# Editing a minibinder against a YceI-like protein

The surface this binder covers, on a YceI-like family protein from the Terrabacteria group, has three parts: the turn between two strands, a short helix with charged side chains in and around it, and a largely hydrophobic loop. The binder, 67 residues long, lays two helices across them.

Target sequence: MSKYVIDPAHTVVGFVGRHMMFNKVRGQFTKATATIEFDPANPAASTLTAEVDLNSVNTGNNDRDNHLRSADFFDTANNPTMTFVSKKVEVTSANTGVITGDLTIKGVTKEVKLNTEYLGEAKDPWGNVKPVFNAHAKINREDWGLTWNVALEAGGWLVSKEIEIELEAELALVPEETPAAVNA

Starting binder: SEEERRKKKEEVIERNDLRFKFAASIYTLLMDNEDYDDENKKKIKREYKEVMKILRRQFKRELKAVQ

Here is the predicted structure of the unmutated complex.
Amino acid sequence: MSKYVIDPAHTVVGFVGRHMMFNKVRGQFTKATATIEFDPANPAASTLTAEVDLNSVNTGNNDRDNHLRSADFFDTANNPTMTFVSKKVEVTSANTGVITGDLTIKGVTKEVKLNTEYLGEAKDPWGNVKPVFNAHAKINREDWGLTWNVALEAGGWLVSKEIEIELEAELALVPEETPAAVNA
Amino acid sequence: SEEERRKKKEEVIERNDLRFKFAASIYTLLMDNEDYDDENKKKIKREYKEVMKILRRQFKRELKAVQ
């Protein structure tokens, strides 16, 4: 079992919504951590635990980001983080799988399935090999109590209820600790 | 108390200001999109005016409830 963490400089924790049933609007969280335990002999025994700093939301507009931090959405003053804890890992092909886990936002826990794909490897300047993955899911934000909206008379909503989760992560191997040398 | 009422009023003003600014940012984003034709932009303008009317009515209602 090898332990990995995400490389924050090369990891994107992204989401996509729609406004007024028109254009997609993309955002991300710029501060997140995750730990992956990977067992190449038994990939189904692998685990993922992640924590995202909700204050780090960035949609490219300060007014939108401030509203997302407010009590209408995440209420980050009282709910600074969201978490994901894996429960089941299924390998579906040589380079794809599904991670089922519990996503907790604002104290509400709901099961989400992440459709994952291994994209290959990146190398840093020191020669370290970093596996690269993406993952996708669709959720309804109302399941976690993020319900603020404006209903339009012609039908539709100011902000979509369906949110696409788009993740891309570079993984860094955590070295095993070496016991102190007694013969040195 | 009078201090509690004043704090609640400030909270109503602040959250509604966030809502107005959010709606305005969406309008600007959509109107700046060169892929939308004139008919789409008319729809966006109409829907934005509707959103602002709803938000103004909500603000007045919430403000009245804390006075």

All structures and binding outcomes here are computed, and none has been measured. Each round edits the baseline, the best design so far. Target residues are labelled as such; all others belong to the binder.

## Round 1: F22→K/I26→N/V51→I

F22 nestles among target R64, H67, W148, L158 and V159. I26 touches target H19 and L158, and V51 also meets that leucine. What happens with two polar replacements and a slightly larger hydrophobe?

Prediction: The variant comes out far behind, with no reliable binding pose. Putting polar groups into a hydrophobic cluster is a plausible cause, though no edit can be blamed individually.

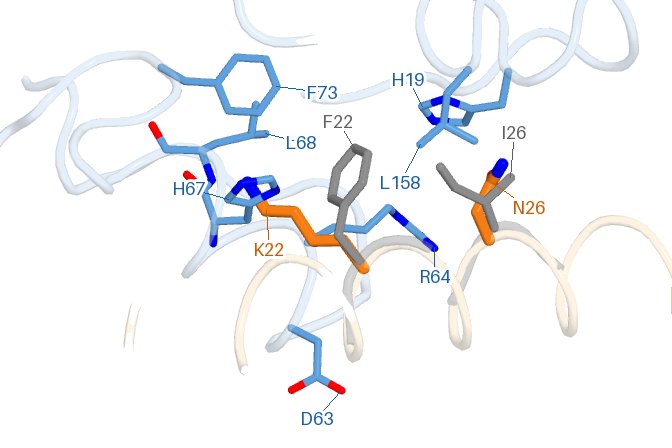
F22→K and I26→N, overlaid on the earlier pose near target H19, R64, H67 and L158, with old side chains gray, new ones orange and target residues blue. Here and below, any dashes link polar atoms that lie close in one sampled model; the text goes by what most predictions agree on, which may be fewer bonds.

## Round 2: E50→V

On the second helix, E50 touches target L152 and E153, hydrogen-bonding to the latter's backbone despite their like charges. How does a neutral valine compare?

Prediction: Affinity is about the same, so the baseline stays. V50 rests against target E153, while R46 gains a salt bridge to that residue and E47 takes up a backbone hydrogen bond. The neighbors may make up for what is lost.

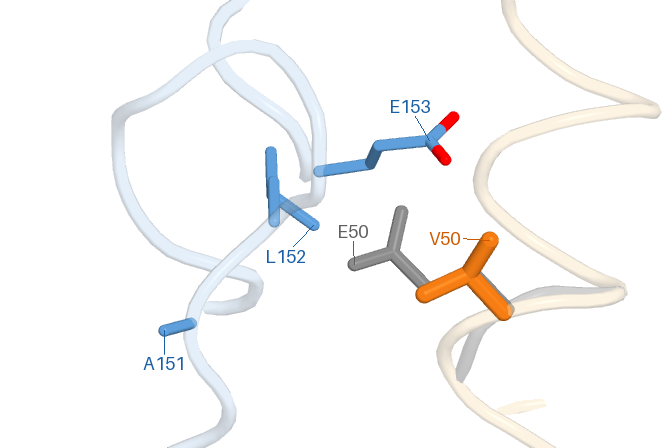
E50→V beside target A151, L152 and E153.

## Round 3: L29→E

L29, on the first helix, leans on target V25. Can a charged side chain take its place?

Prediction: Affinity rises, and E29 enters the baseline. It forms a salt bridge with target R64 and a hydrogen bond with target N61, while S25 gives up its own bond to the arginine. Pairing opposite charges is probably worth more here than the leucine's hydrophobic contact.

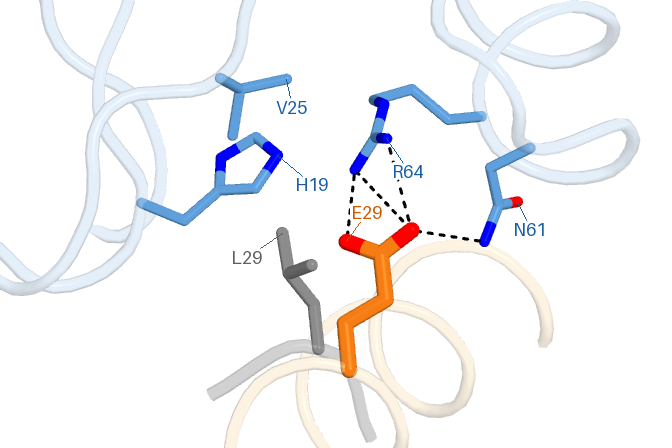
L29→E among target H19, V25, N61 and R64.

## Round 4: L18→E

L18 lies against target N66 and H67 on the short helix. Does glutamate suit this spot?

Prediction: This is expected to be a weaker binder, and L18 stays. E18 only grazes those two residues, and F22 and I26 lose contact with target L158 and M20, respectively. Lost packing likely matters, and an acid near target D63 may add to the cost.

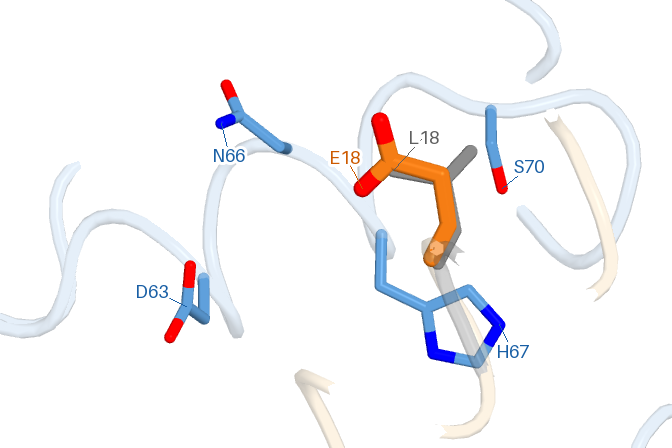
L18→E near target D63, N66, H67 and S70.

## Round 5: E29→R

E29 pairs with target R64 and hydrogen-bonds to target N61. What does reversing its charge do?

Prediction: Affinity falls sharply, so E29 is retained. R29 makes neither interaction and puts a positive charge beside target R64. Attraction has presumably become repulsion.

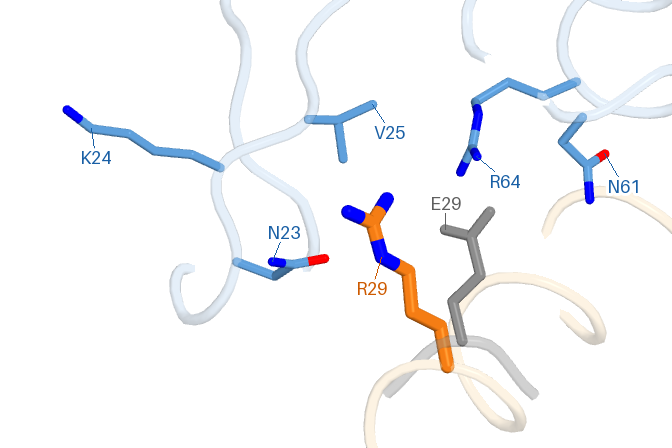
E29→R with target N23, N61 and R64.

## Round 6: Y36→H

From the loop between the binder's helices, Y36 contacts target F22 and hydrogen-bonds to the backbone of target N23. Will a smaller ring serve?

Prediction: The two designs are about level, and Y36 remains. H36 keeps the contact with target F22 but not the hydrogen bond, and E29 loses its bond to target N61. Neither bond appears essential.

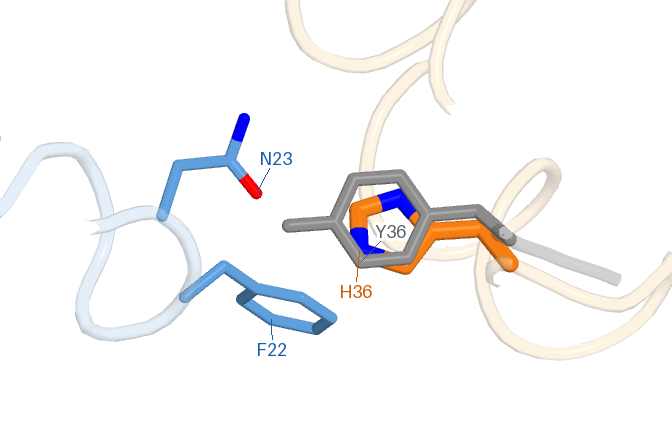
Y36→H next to target F22 and N23.

## Round 7: S25→Y

In the baseline, S25 hydrogen-bonds to target D63. How does a bulky aromatic fare here?

Prediction: Affinity hardly moves, and serine stays. Y25 lies against target N61 and R64, while both the serine's bond and E29's bond to target N61 disappear. New packing may offset these losses.

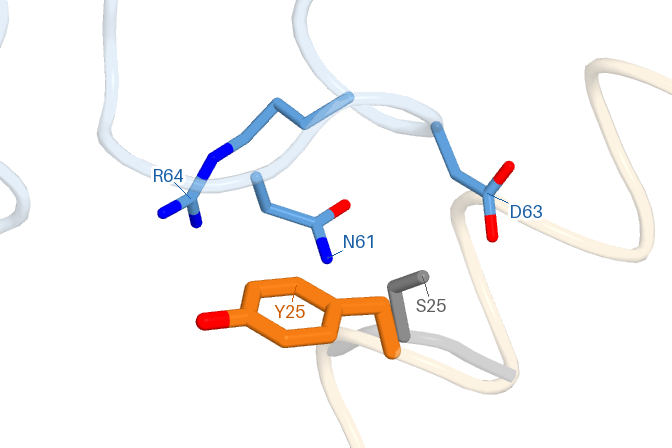
S25→Y alongside target N61, D63 and R64.

## Round 8: L18→I/K21→H/L55→I

L18 touches target N66 and H67, K21 rests on target D63, and L55 just brushes target W148 and V150. What comes of changing all three?

Prediction: The result is roughly a tie, and none is adopted. I18 shifts to target H67 and S70, H21 still meets target D63, and I55 has no consistent partner. The first two keep similar contacts and the third had little to lose, which may explain it.

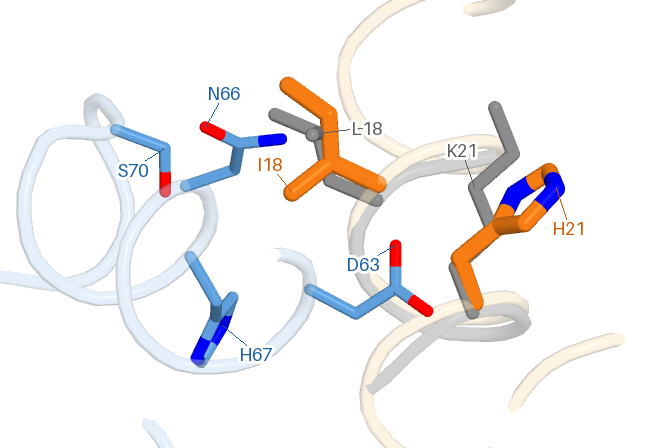
L18→I and K21→H near target D63, N66, H67 and S70.

## Round 9: E29→A/L30→N/I54→W

E29 engages target N61 and R64, L30 covers target M20 and N23, and I54 meets target V150. How do a small, a polar and a large replacement combine?

Prediction: The set is computed to be strongly unfavorable and is dropped. A29 makes no lasting contact, N30 hydrogen-bonds to target N23 but leaves M20, and W54 stays on target V150. N40 and K43 also come away from target F22. The missing salt bridge is a likely contributor, but the edits are not tested separately.

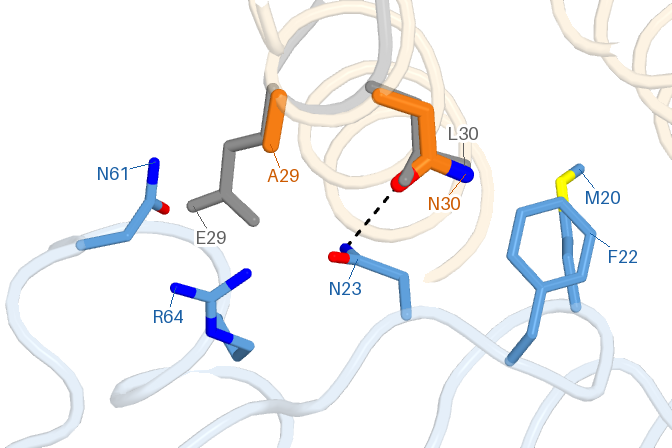
L30→N and E29→A with target M20, F22, N23, N61 and R64.

## Round 10: L30→V

L30 sits on target M20 and N23 at the strand turn. Is a shorter hydrophobe enough?

Prediction: Affinity is essentially unchanged, and leucine is kept. Of the two target residues, V30 reaches only N23, but I44 and Y48 now contact target M20, perhaps compensating.

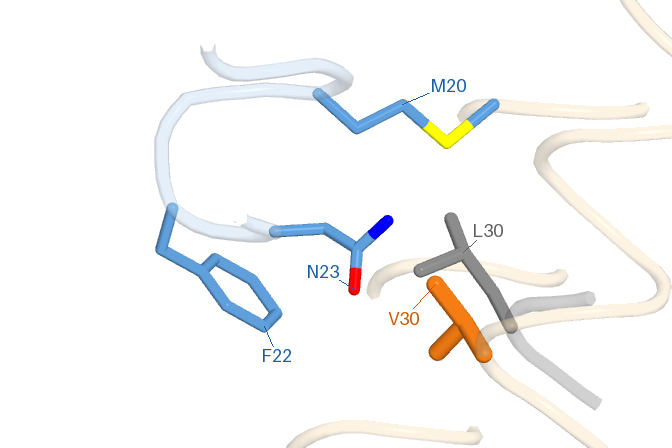
L30→V beside target M20, F22 and N23.

## Round 11: R15→Q

R15, early in the first helix, has no consistent contact with the target. Does glutamine change anything?

Prediction: The variant comes out ahead and becomes the baseline. Q15 hydrogen-bonds to target S70 and D72, just past the short helix. Its shorter side chain, whose amide can both donate and accept hydrogen bonds, seems to fit where arginine finds no partner.

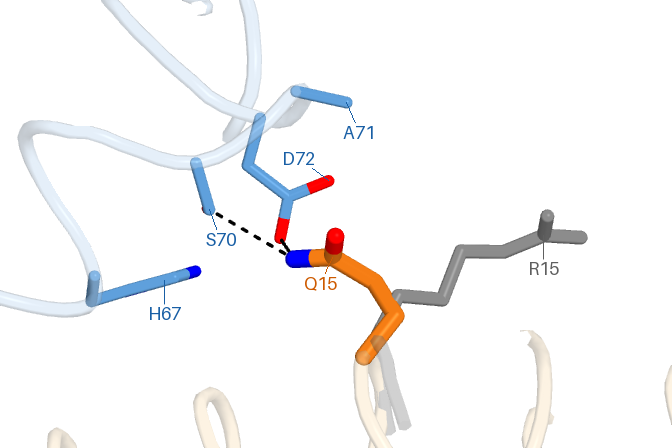
R15→Q near target H67, S70, A71 and D72.

## Round 12: R19→N

R19 forms a salt bridge with target D72 and lies against target W148. Can asparagine do the same work?

Prediction: Affinity is lower, so R19 stays. N19 hydrogen-bonds to target H67 and D72 and still touches target W148, but the charge pair is gone, and L18, F22 and I26 each lose a contact. Neutral hydrogen bonds apparently do not repay those losses.

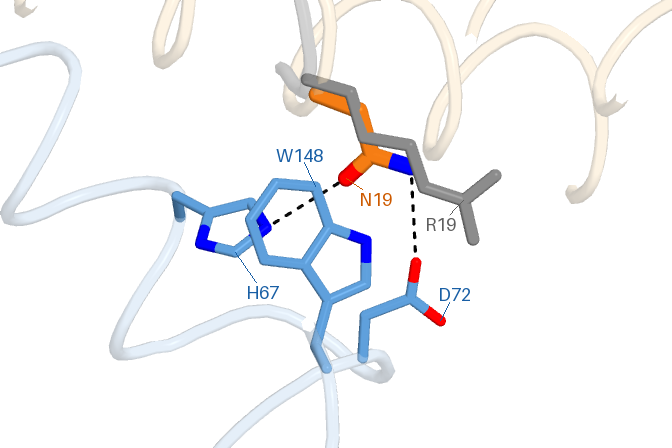
R19→N with target H67, D72 and W148.

## Round 13: E50→K

E50 still touches target L152 and bonds to the backbone of the like-charged target E153. What about a positive charge here?

Prediction: Neither design pulls ahead, and the baseline holds. K50 contacts target E153 without forming a salt bridge, while E47 gains bonds to the backbone of target E153 and A154. With glutamate, valine and lysine all comparable, charge seems to matter little at this position.

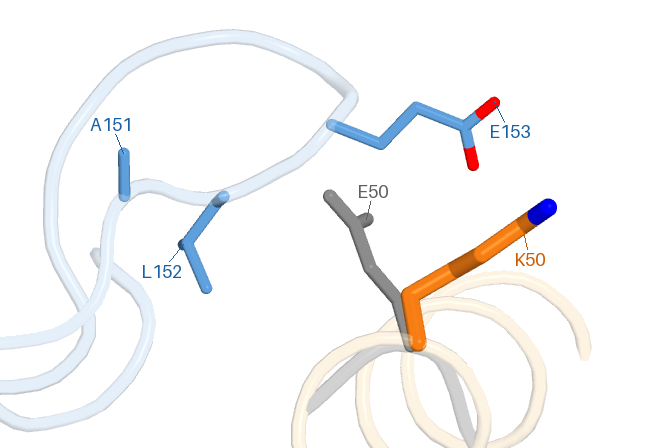
E50→K beside target A151, L152 and E153.

## Round 14: L18→I/I26→L/E50→V

L18 meets target N66 and H67, I26 touches target H19, M20 and L158, and E50 lies on target L152 and E153. What do two isomer swaps and one less charge add up to?

Prediction: This is expected to be a stronger binder, and all three edits carry forward. I18 contacts target H67 and S70, L26 keeps only target H19, and V50 rests on target E153. I44 gains target M20 and E47 bonds to the backbone of target E153, but F22 loses target L158 and V159. These mixed changes do not clearly explain the gain. E50→V alone made little difference earlier, and neither other edit is isolated.

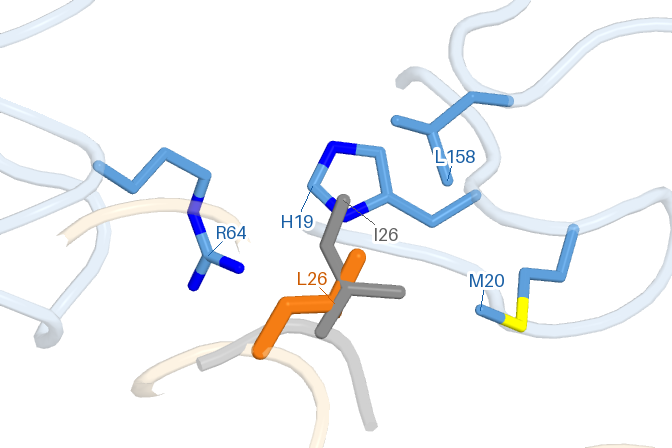
I26→L among target H19, M20, R64 and L158.

## Round 15: K43→L

K43, on the second helix, has no regular target partner in this baseline. Would leucine find one?

Prediction: Affinity stays about where it was, and K43 remains. L43 only skims target A154, probably too lightly to matter.

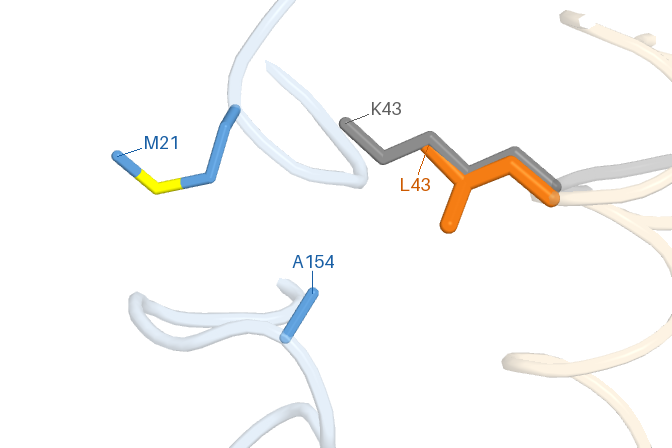
K43→L near target M21 and A154.

## Round 16: K21→R

K21 rests against target D63. Does arginine interact differently with the acid?

Prediction: The edit is computed to be about neutral and is not kept. R21 makes the same contact and adds no salt bridge, which fits the outcome.

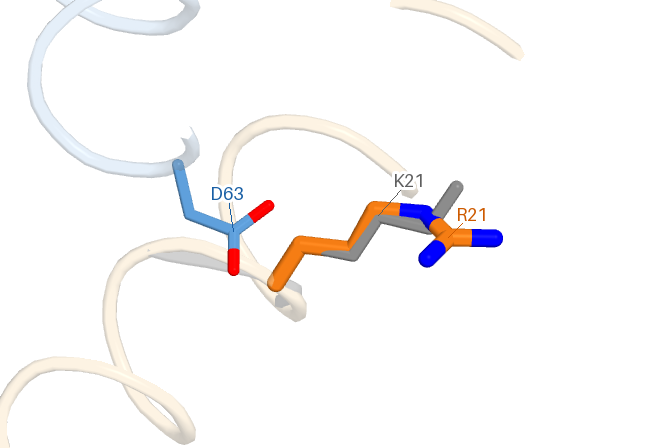
K21→R next to target D63.

## Round 17: I18→H/R19→Y/K21→Y

I18 touches target H67 and S70, R19 engages target D72 and W148, and K21 meets target D63. How does this stretch take three aromatic rings?

Prediction: Affinity drops steeply, no dependable pose emerges, and the baseline stands. Tyrosine cannot form R19's salt bridge, and the rings may crowd the target's short helix, but their separate effects are unknown.

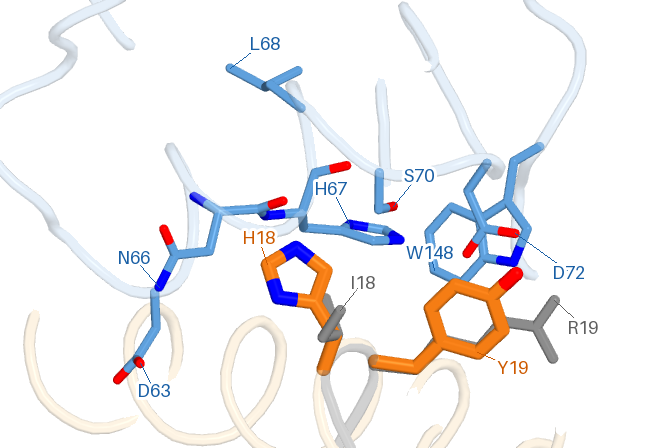
R19→Y and I18→H, overlaid on the earlier pose near target D63, H67, D72 and W148.

## Round 18: E34→T

E34 sits in the binder's loop without a stable target contact. Does threonine make a difference?

Prediction: There is no appreciable change, and E34 stays. T34 finds no partner either, as might be expected away from the interface.

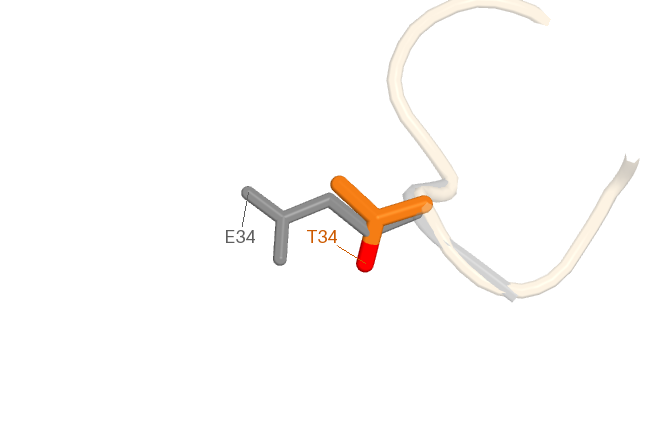
E34→T, with no target residue close enough to be drawn.

## The resulting design

The best design comes from round 14 and carries R15→Q/L18→I/I26→L/L29→E/E50→V. Its predicted affinity is much higher than the starting binder's, and its interface is modelled with confidence.

Final binder: SEEERRKKKEEVIEQNDIRFKFAASLYTELMDNEDYDDENKKKIKREYKVVMKILRRQFKRELKAVQ

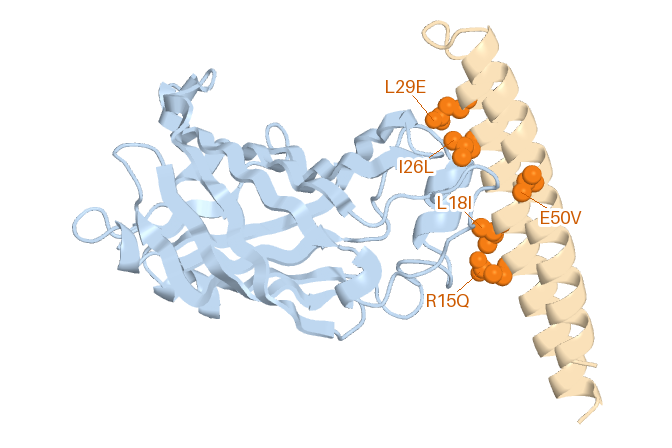
The final complex, with the target pale blue, the binder pale orange and side chains that differ from the start as orange spheres.

## What this target wants

The predictions favor matched polar partners around the target's short helix: glutamate at binder position 29 for target R64 and N61, arginine at 19 for target D72, and glutamine at 15 for target S70 and D72.

Between these, they favor hydrophobic side chains: leucine or isoleucine at 18 and 26, and F22 against target H19, R64, H67 and W148, although 22 and 26 are only changed alongside other positions. L30, Y36 and I44 cover the target's strand turn, with valine tolerated at 30 and histidine at 36. V51 and I54 meet the hydrophobic loop, where R46 and E47 engage target E153. Positions 21, 25, 34, 43 and 50 accept the single edits tried with little predicted effect.

The predictions argue against a positive charge at 29, an acid at 18 and trading R19 for asparagine. They also disfavor the combinations that make 22 and 26 polar, fill 18, 19 and 21 with rings, or remove E29 while making 30 polar and 54 bulky.